Antibody Fv design against a putative monooxygenase from Paracoccaceae

A glutamate on a surface loop of the target, a putative monooxygenase from Paracoccaceae, sat where two heavy-chain loops of the starting antibody met, with a hydrogen-bond partner in one and a like charge in the other. All structures and binding outcomes here were predictions, with no experimental measurements behind them.

Target sequence: MALTILAQVRAVSGTEDQTRAEMTKLLAPTRAEAGCLFYDFYADNNDPCLFLFFEEWESRAHLEAHLQSPHLQACRAATADLGLTWVVNELSKVE

Starting design: VH: QVQLVESGGGVVQPGRSLRLSCASSGFDFEDHIMHWVRQPPGKGLEWVAFIYSDGDRKYYSDSVKGRFTISRDNSKNTVYLQMNSLRAEDTALYYCARLDALDEDGGAEPYWGQGTLVTVSS VL: EIVLTQSPSSLSASVQDRVTITCRASQVIDITLAWFQQKPGKAPKLLIYAADKLVSGVPSRFRGSGSGTDFTLTISSLQPEDFATYYCQQKDRFSRTFGGGTKVDIK

Numbering ran sequentially along each chain, without an antibody numbering scheme. The heavy chain covered that glutamate, Glu58, along with target Leu37, Glu56, His62 and the N-terminus. The light chain lay along the target from Ala28 to Asp40. Each variant was made from the best design so far, called the working design, and compared with it.

With heavy-chain I33Y + L102I, the binder was predicted to bind more tightly. In CDR-H1, Tyr33 kept the isoleucine's packing and backbone hydrogen bond with target Glu58, but traded target Leu37 for Ala2. In CDR-H3, Ile102 stayed against target His62 and left Ala34, which heavy-chain Asp100 picked up. Heavy-chain Tyr52 also gained a hydrogen bond to target Glu56. The larger ring may have filled the site better, though neither substitution was tested alone. Both were carried forward.

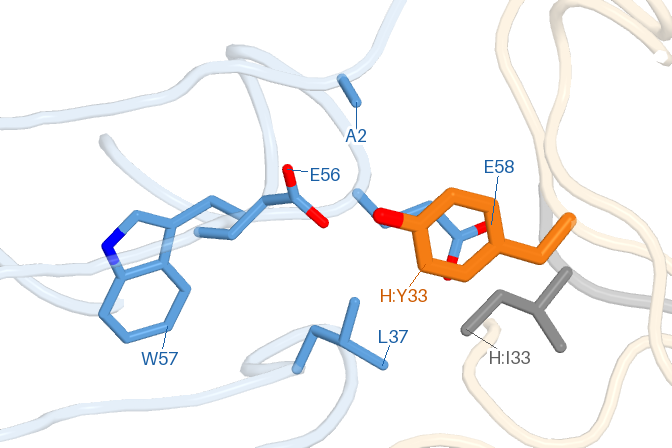
Heavy-chain I33Y, with the old side chain in gray, the new one in orange, and target residues including Ala2, Leu37 and Glu58 in blue. These views use one predicted model apiece and draw its polar contacts as dashes; some don't hold up in repeat predictions, and the text doesn't count them.

Against the working design, heavy-chain H32Y + Y33A ranked far lower for predicted binding. His32 had hydrogen-bonded to target Glu58, while Tyr33 had rested on target Ala2 and Glu58. The variant could not be placed reliably, so its contacts were unknown. Cutting a tyrosine down to a methyl group plausibly left a gap, and the pair was dropped.

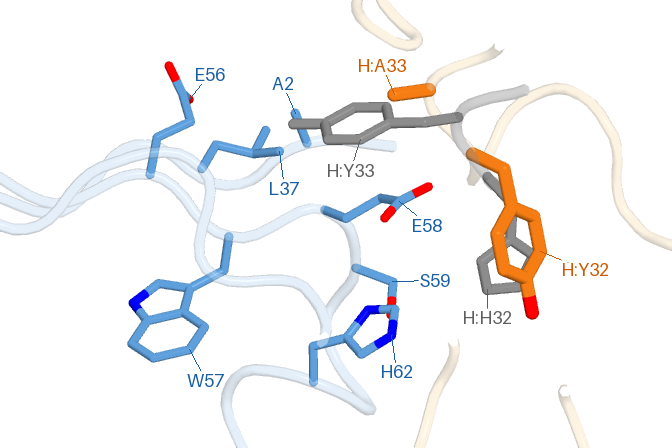
Heavy-chain H32Y + Y33A near target Ala2, Leu37, Glu58, Ser59 and His62.

For heavy-chain Y52K + light-chain R93H, the computed call was much weaker binding. In CDR-H2, Lys52 formed a salt bridge with target Glu56 but lost the tyrosine's packing on Glu56 and Leu37. In CDR-L3, His93 lay against target Leu37 and Phe38 but gave up the arginine's salt bridge to Asp40. The new contacts apparently did not repay those losses, and neither substitution was kept.

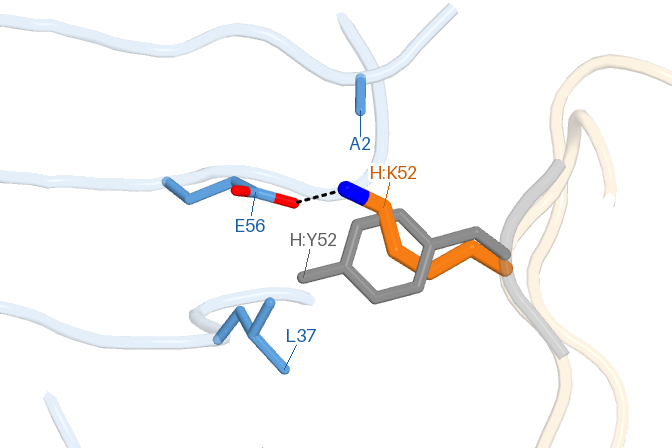
Heavy-chain Y52K beside target Ala2, Leu37 and Glu56.

Modelling estimated that heavy-chain D100Y + I102V greatly diminished binding. Asp100 had fitted against target Ala34 and Gly35, close to the negative charge of Glu58. Tyr100 removed that charge pairing and kept the backbone hydrogen bond to target His62, but lost Gly35. Heavy-chain His32 also lost its bond to target Glu58, while Val102 still touched His62. A bulky ring may have suited this loop poorly. The working design stood.

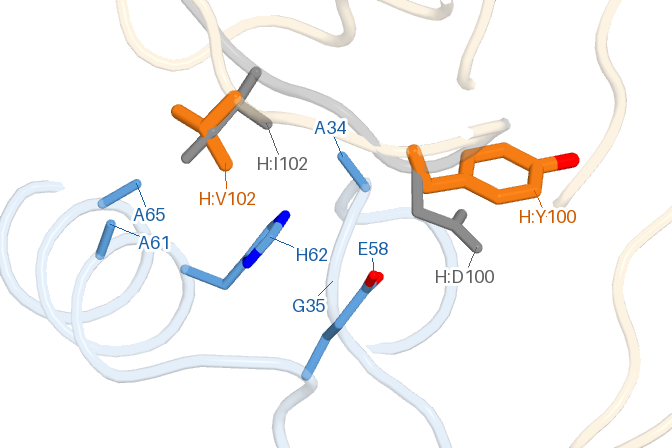
Heavy-chain D100Y + I102V among target Ala34, Gly35, Glu58 and His62.

Heavy-chain S53W + light-chain R93L was expected to make the antibody bind far worse. Ser53 in CDR-H2 had only grazed target Met1 and Ala2, and Arg93 had paired with target Asp40. No dependable complex emerged. Leucine could not supply a salt bridge, and tryptophan may have crowded the target's N-terminus, so either could have been responsible. Both were discarded.

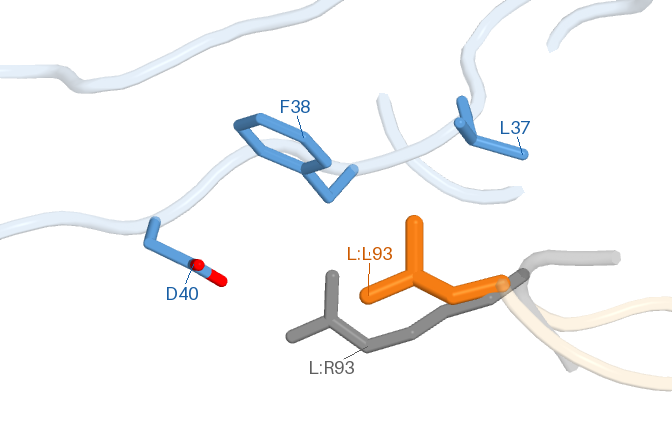
Light-chain R93L, overlaid on the earlier design's pose, with target Leu37, Phe38 and Asp40.

The heavy-chain F50L + D100S variant was predicted to associate much less readily than the working design. Position 50 in CDR-H2 lost its faint contact with target Leu37. Ser100 replaced the like-charge approach to target Glu58 with a hydrogen bond, but no longer packed against Ala34 and Gly35, and heavy-chain His32 again lost its bond to Glu58. Relieving an apparent repulsion may have cost more in local fit than it returned. The variant was set aside.

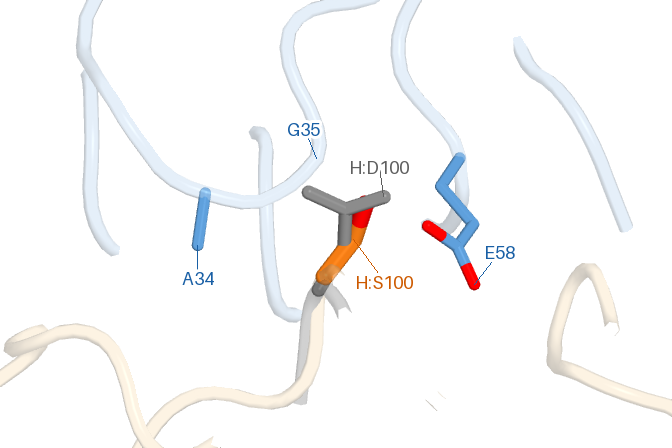
Heavy-chain D100S next to target Ala34, Gly35 and Glu58.

With heavy-chain D100Y + I102H, the binder was modelled as binding far less tightly. Asp100 had lain on target Ala34 and Gly35, and Ile102 on His62, but the variant's placement was too uncertain to read. Every replacement of Asp100 had now fared badly, suggesting that aspartate suited the spot, although each came with a second substitution. Nothing was carried forward.

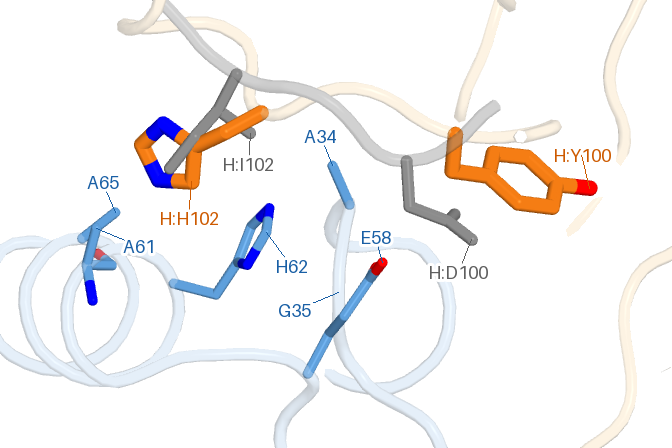
Heavy-chain D100Y + I102H with target Ala34, Gly35, Glu58 and His62.

Compared with the working design, heavy-chain Y33V + light-chain K91R ranked far lower for predicted binding. Lys91 in CDR-L3 had hydrogen-bonded to the backbone of target Arg31, Glu33 and Cys36. The variant had no trustworthy arrangement and was dropped. Arginine kept the charge, but its broad, flat tip may not have fitted where lysine's compact amine did. Valine also lacked the reach of Tyr33 toward target Ala2.

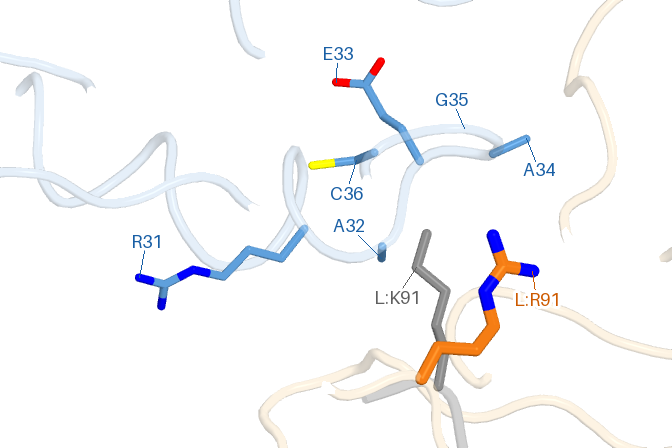
Light-chain K91R beside the target stretch from Arg31 to Cys36.

For heavy-chain S53V + light-chain K91Y, the prediction was sharply weakened binding. Ser53 had made little contact, whereas Lys91 had held the target's loop backbone. The new contacts could not be established, but a neutral ring seemed a poor substitute for a charged amine among backbone carbonyls. The working design was retained.

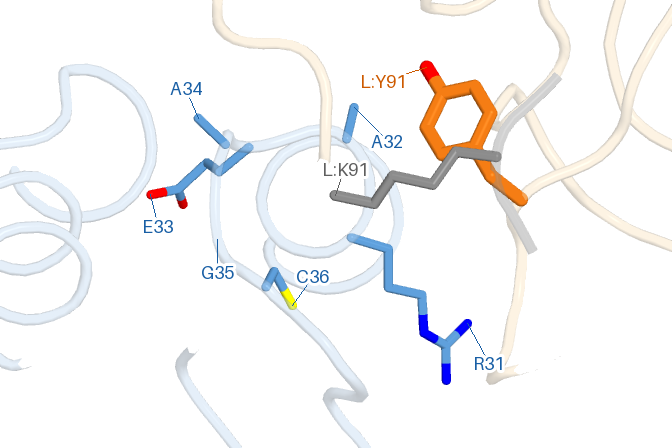
Light-chain K91Y near target Arg31, Glu33 and Cys36.

The calculations estimated that light-chain I31R + K91Y severely reduced binding. Ile31 in CDR-L1 had covered Ala28, Pro29 and Ala32 on a target helix, a small nonpolar patch unlikely to welcome arginine. No reliable pose was found, and the repeated loss of Lys91 meant that the effect of I31R could not be separated. Neither was adopted.

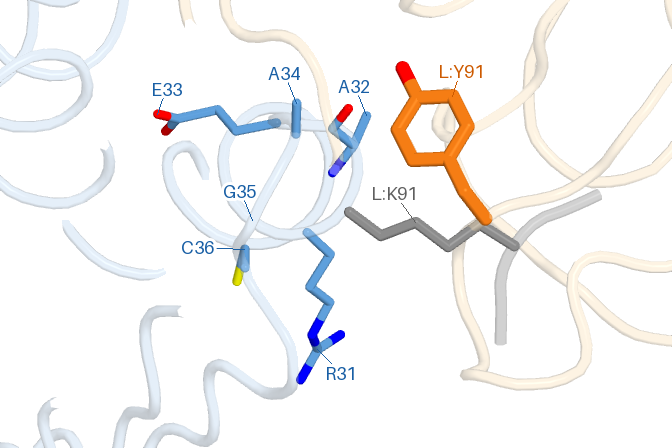
Light-chain K91Y, superimposed on the earlier design's pose, with target Arg31 through Cys36.

Heavy-chain Y33D + light-chain D30N was predicted to make binding much worse. Tyr33 had packed against target Ala2 and Glu58, and Asp30 in CDR-L1 against target Ala28. The variant could not be positioned with confidence and was discarded. Asp33 seemed the likelier cause, since it removed the ring and put a negative charge near Glu58, while Asn30 roughly preserved shape.

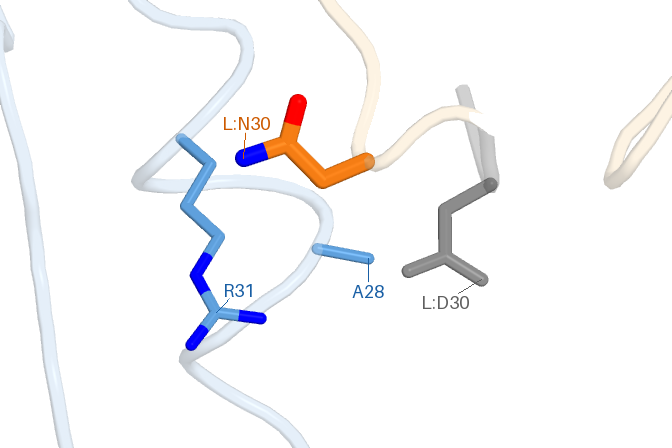
Light-chain D30N, laid onto the earlier design's pose, beside target Ala28 and Arg31.

The heavy-chain D31E + light-chain F94Y variant was expected to associate more readily than the working design. In CDR-H1, Glu31 kept the hydrogen bond to the backbone of target Met1 and added packing against that residue, perhaps through its extra methylene. In CDR-L3, Tyr94 only brushed target Leu37, as phenylalanine had, so the contacts showed no clear role for its hydroxyl. Both substitutions entered the working design.

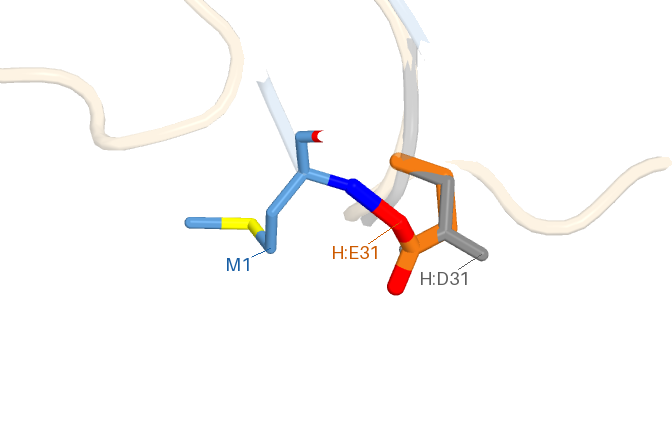
Heavy-chain D31E at target Met1.

With heavy-chain H32Y + G55S, the binder was predicted to hold the target more tightly. Tyr32 gave up the histidine's hydrogen bond to target Glu58 but spread across Glu58, Ser59 and His62. Nearby, heavy-chain Glu31 gained a backbone-to-backbone bond with target Met1, Ser53 packed against Met1, and Tyr33 reached target Leu37. Position 55 in CDR-H2 made no lasting contact before or after, so broader aromatic packing was the likelier explanation. This also pointed to Y33A as the problem when it accompanied H32Y. The variant became the working design.

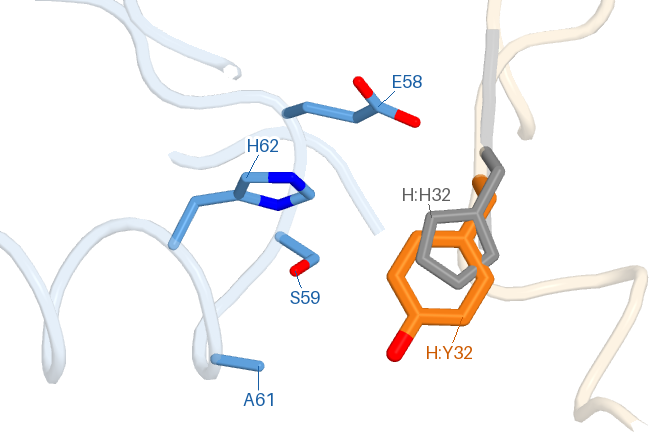
Heavy-chain H32Y alongside target Glu58, Ser59, Ala61 and His62.

Set against that design, heavy-chain Y52I + G107K ranked far lower for computed binding. Tyr52 had touched target Ala2 and Glu56 and hydrogen-bonded to the latter. Ile52, shorter and without a hydroxyl, kept none of this. Position 107 in CDR-H3 had no stable target contact as either residue, though replacing glycine could have altered the loop. The pair was rejected.

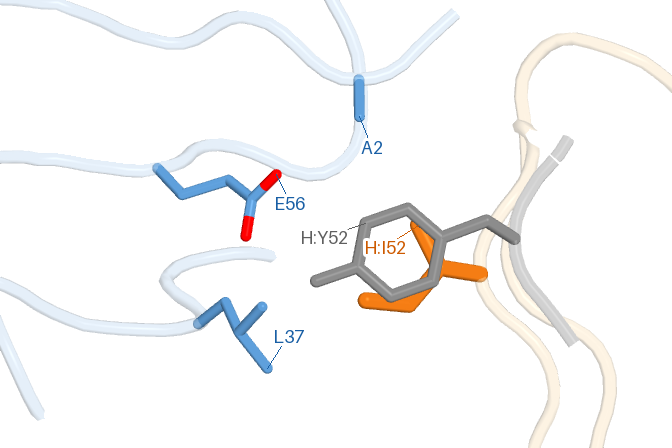
Heavy-chain Y52I near target Ala2, Leu37 and Glu56.

Modelling indicated that heavy-chain Y33V + G107K greatly diminished binding. Val33 retained the contacts with target Leu37 and Glu58 but lost Ala2. Heavy-chain Tyr52 also left Ala2, Tyr32 left target Ser59, and Glu31 lost its backbone-to-backbone bond with target Met1. The Tyr33 ring may therefore have supported its neighbours, although G107K could have contributed to both this result and the previous one. The variant was not kept.

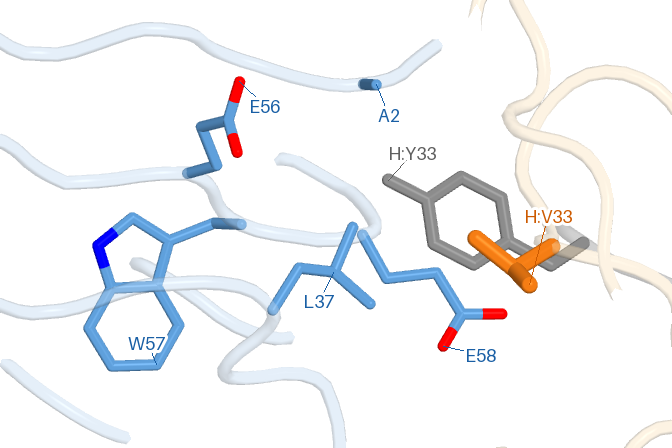
Heavy-chain Y33V with target Ala2, Leu37, Glu56 and Glu58.

The best design overall carried heavy-chain D31E + H32Y + I33Y + G55S + L102I and light-chain F94Y. It ranked far above the start for predicted binding, and its interface was modelled with confidence.

Final design: VH: QVQLVESGGGVVQPGRSLRLSCASSGFDFEEYYMHWVRQPPGKGLEWVAFIYSDSDRKYYSDSVKGRFTISRDNSKNTVYLQMNSLRAEDTALYYCARLDAIDEDGGAEPYWGQGTLVTVSS VL: EIVLTQSPSSLSASVQDRVTITCRASQVIDITLAWFQQKPGKAPKLLIYAADKLVSGVPSRFRGSGSGTDFTLTISSLQPEDFATYYCQQKDRYSRTFGGGTKVDIK

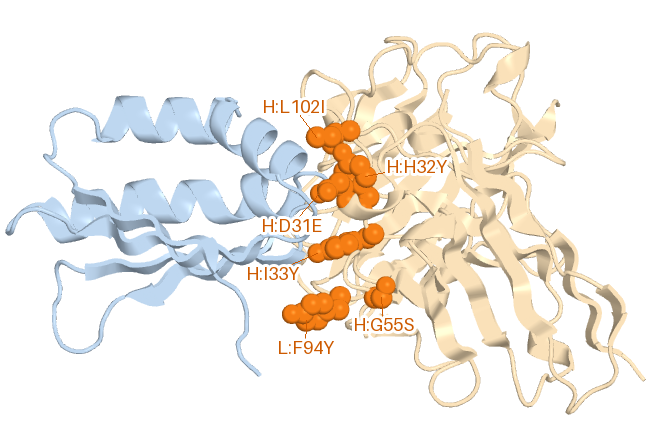
The whole final complex, with the target in pale blue, the binder in pale orange, and side chains that differ from the start as orange spheres.

The predictions favored tyrosines at heavy-chain 32, 33 and 52, together covering target Ala2, Leu37, Glu56, Glu58, Ser59 and His62. Around them, the preferred heavy chain had Glu31 bonded to the target's N-terminal backbone, Arg57 paired with target Glu56, compact Asp100 against target Ala34 and Gly35, and nonpolar Ile102 on target His62. The preferred light chain offered Ile31 to the nonpolar helix patch, Lys91 to the loop backbone, Arg93 to target Asp40 and Tyr94 to target Leu37.

Because substitutions came in pairs, preferences at single positions remained inferences. Within that limit, the predictions argued against removing the rings at heavy-chain 33 and 52, replacing heavy-chain Asp100 merely because it sat near another acid, giving up the salt bridge at light-chain 93, or exchanging light-chain Lys91, even for arginine.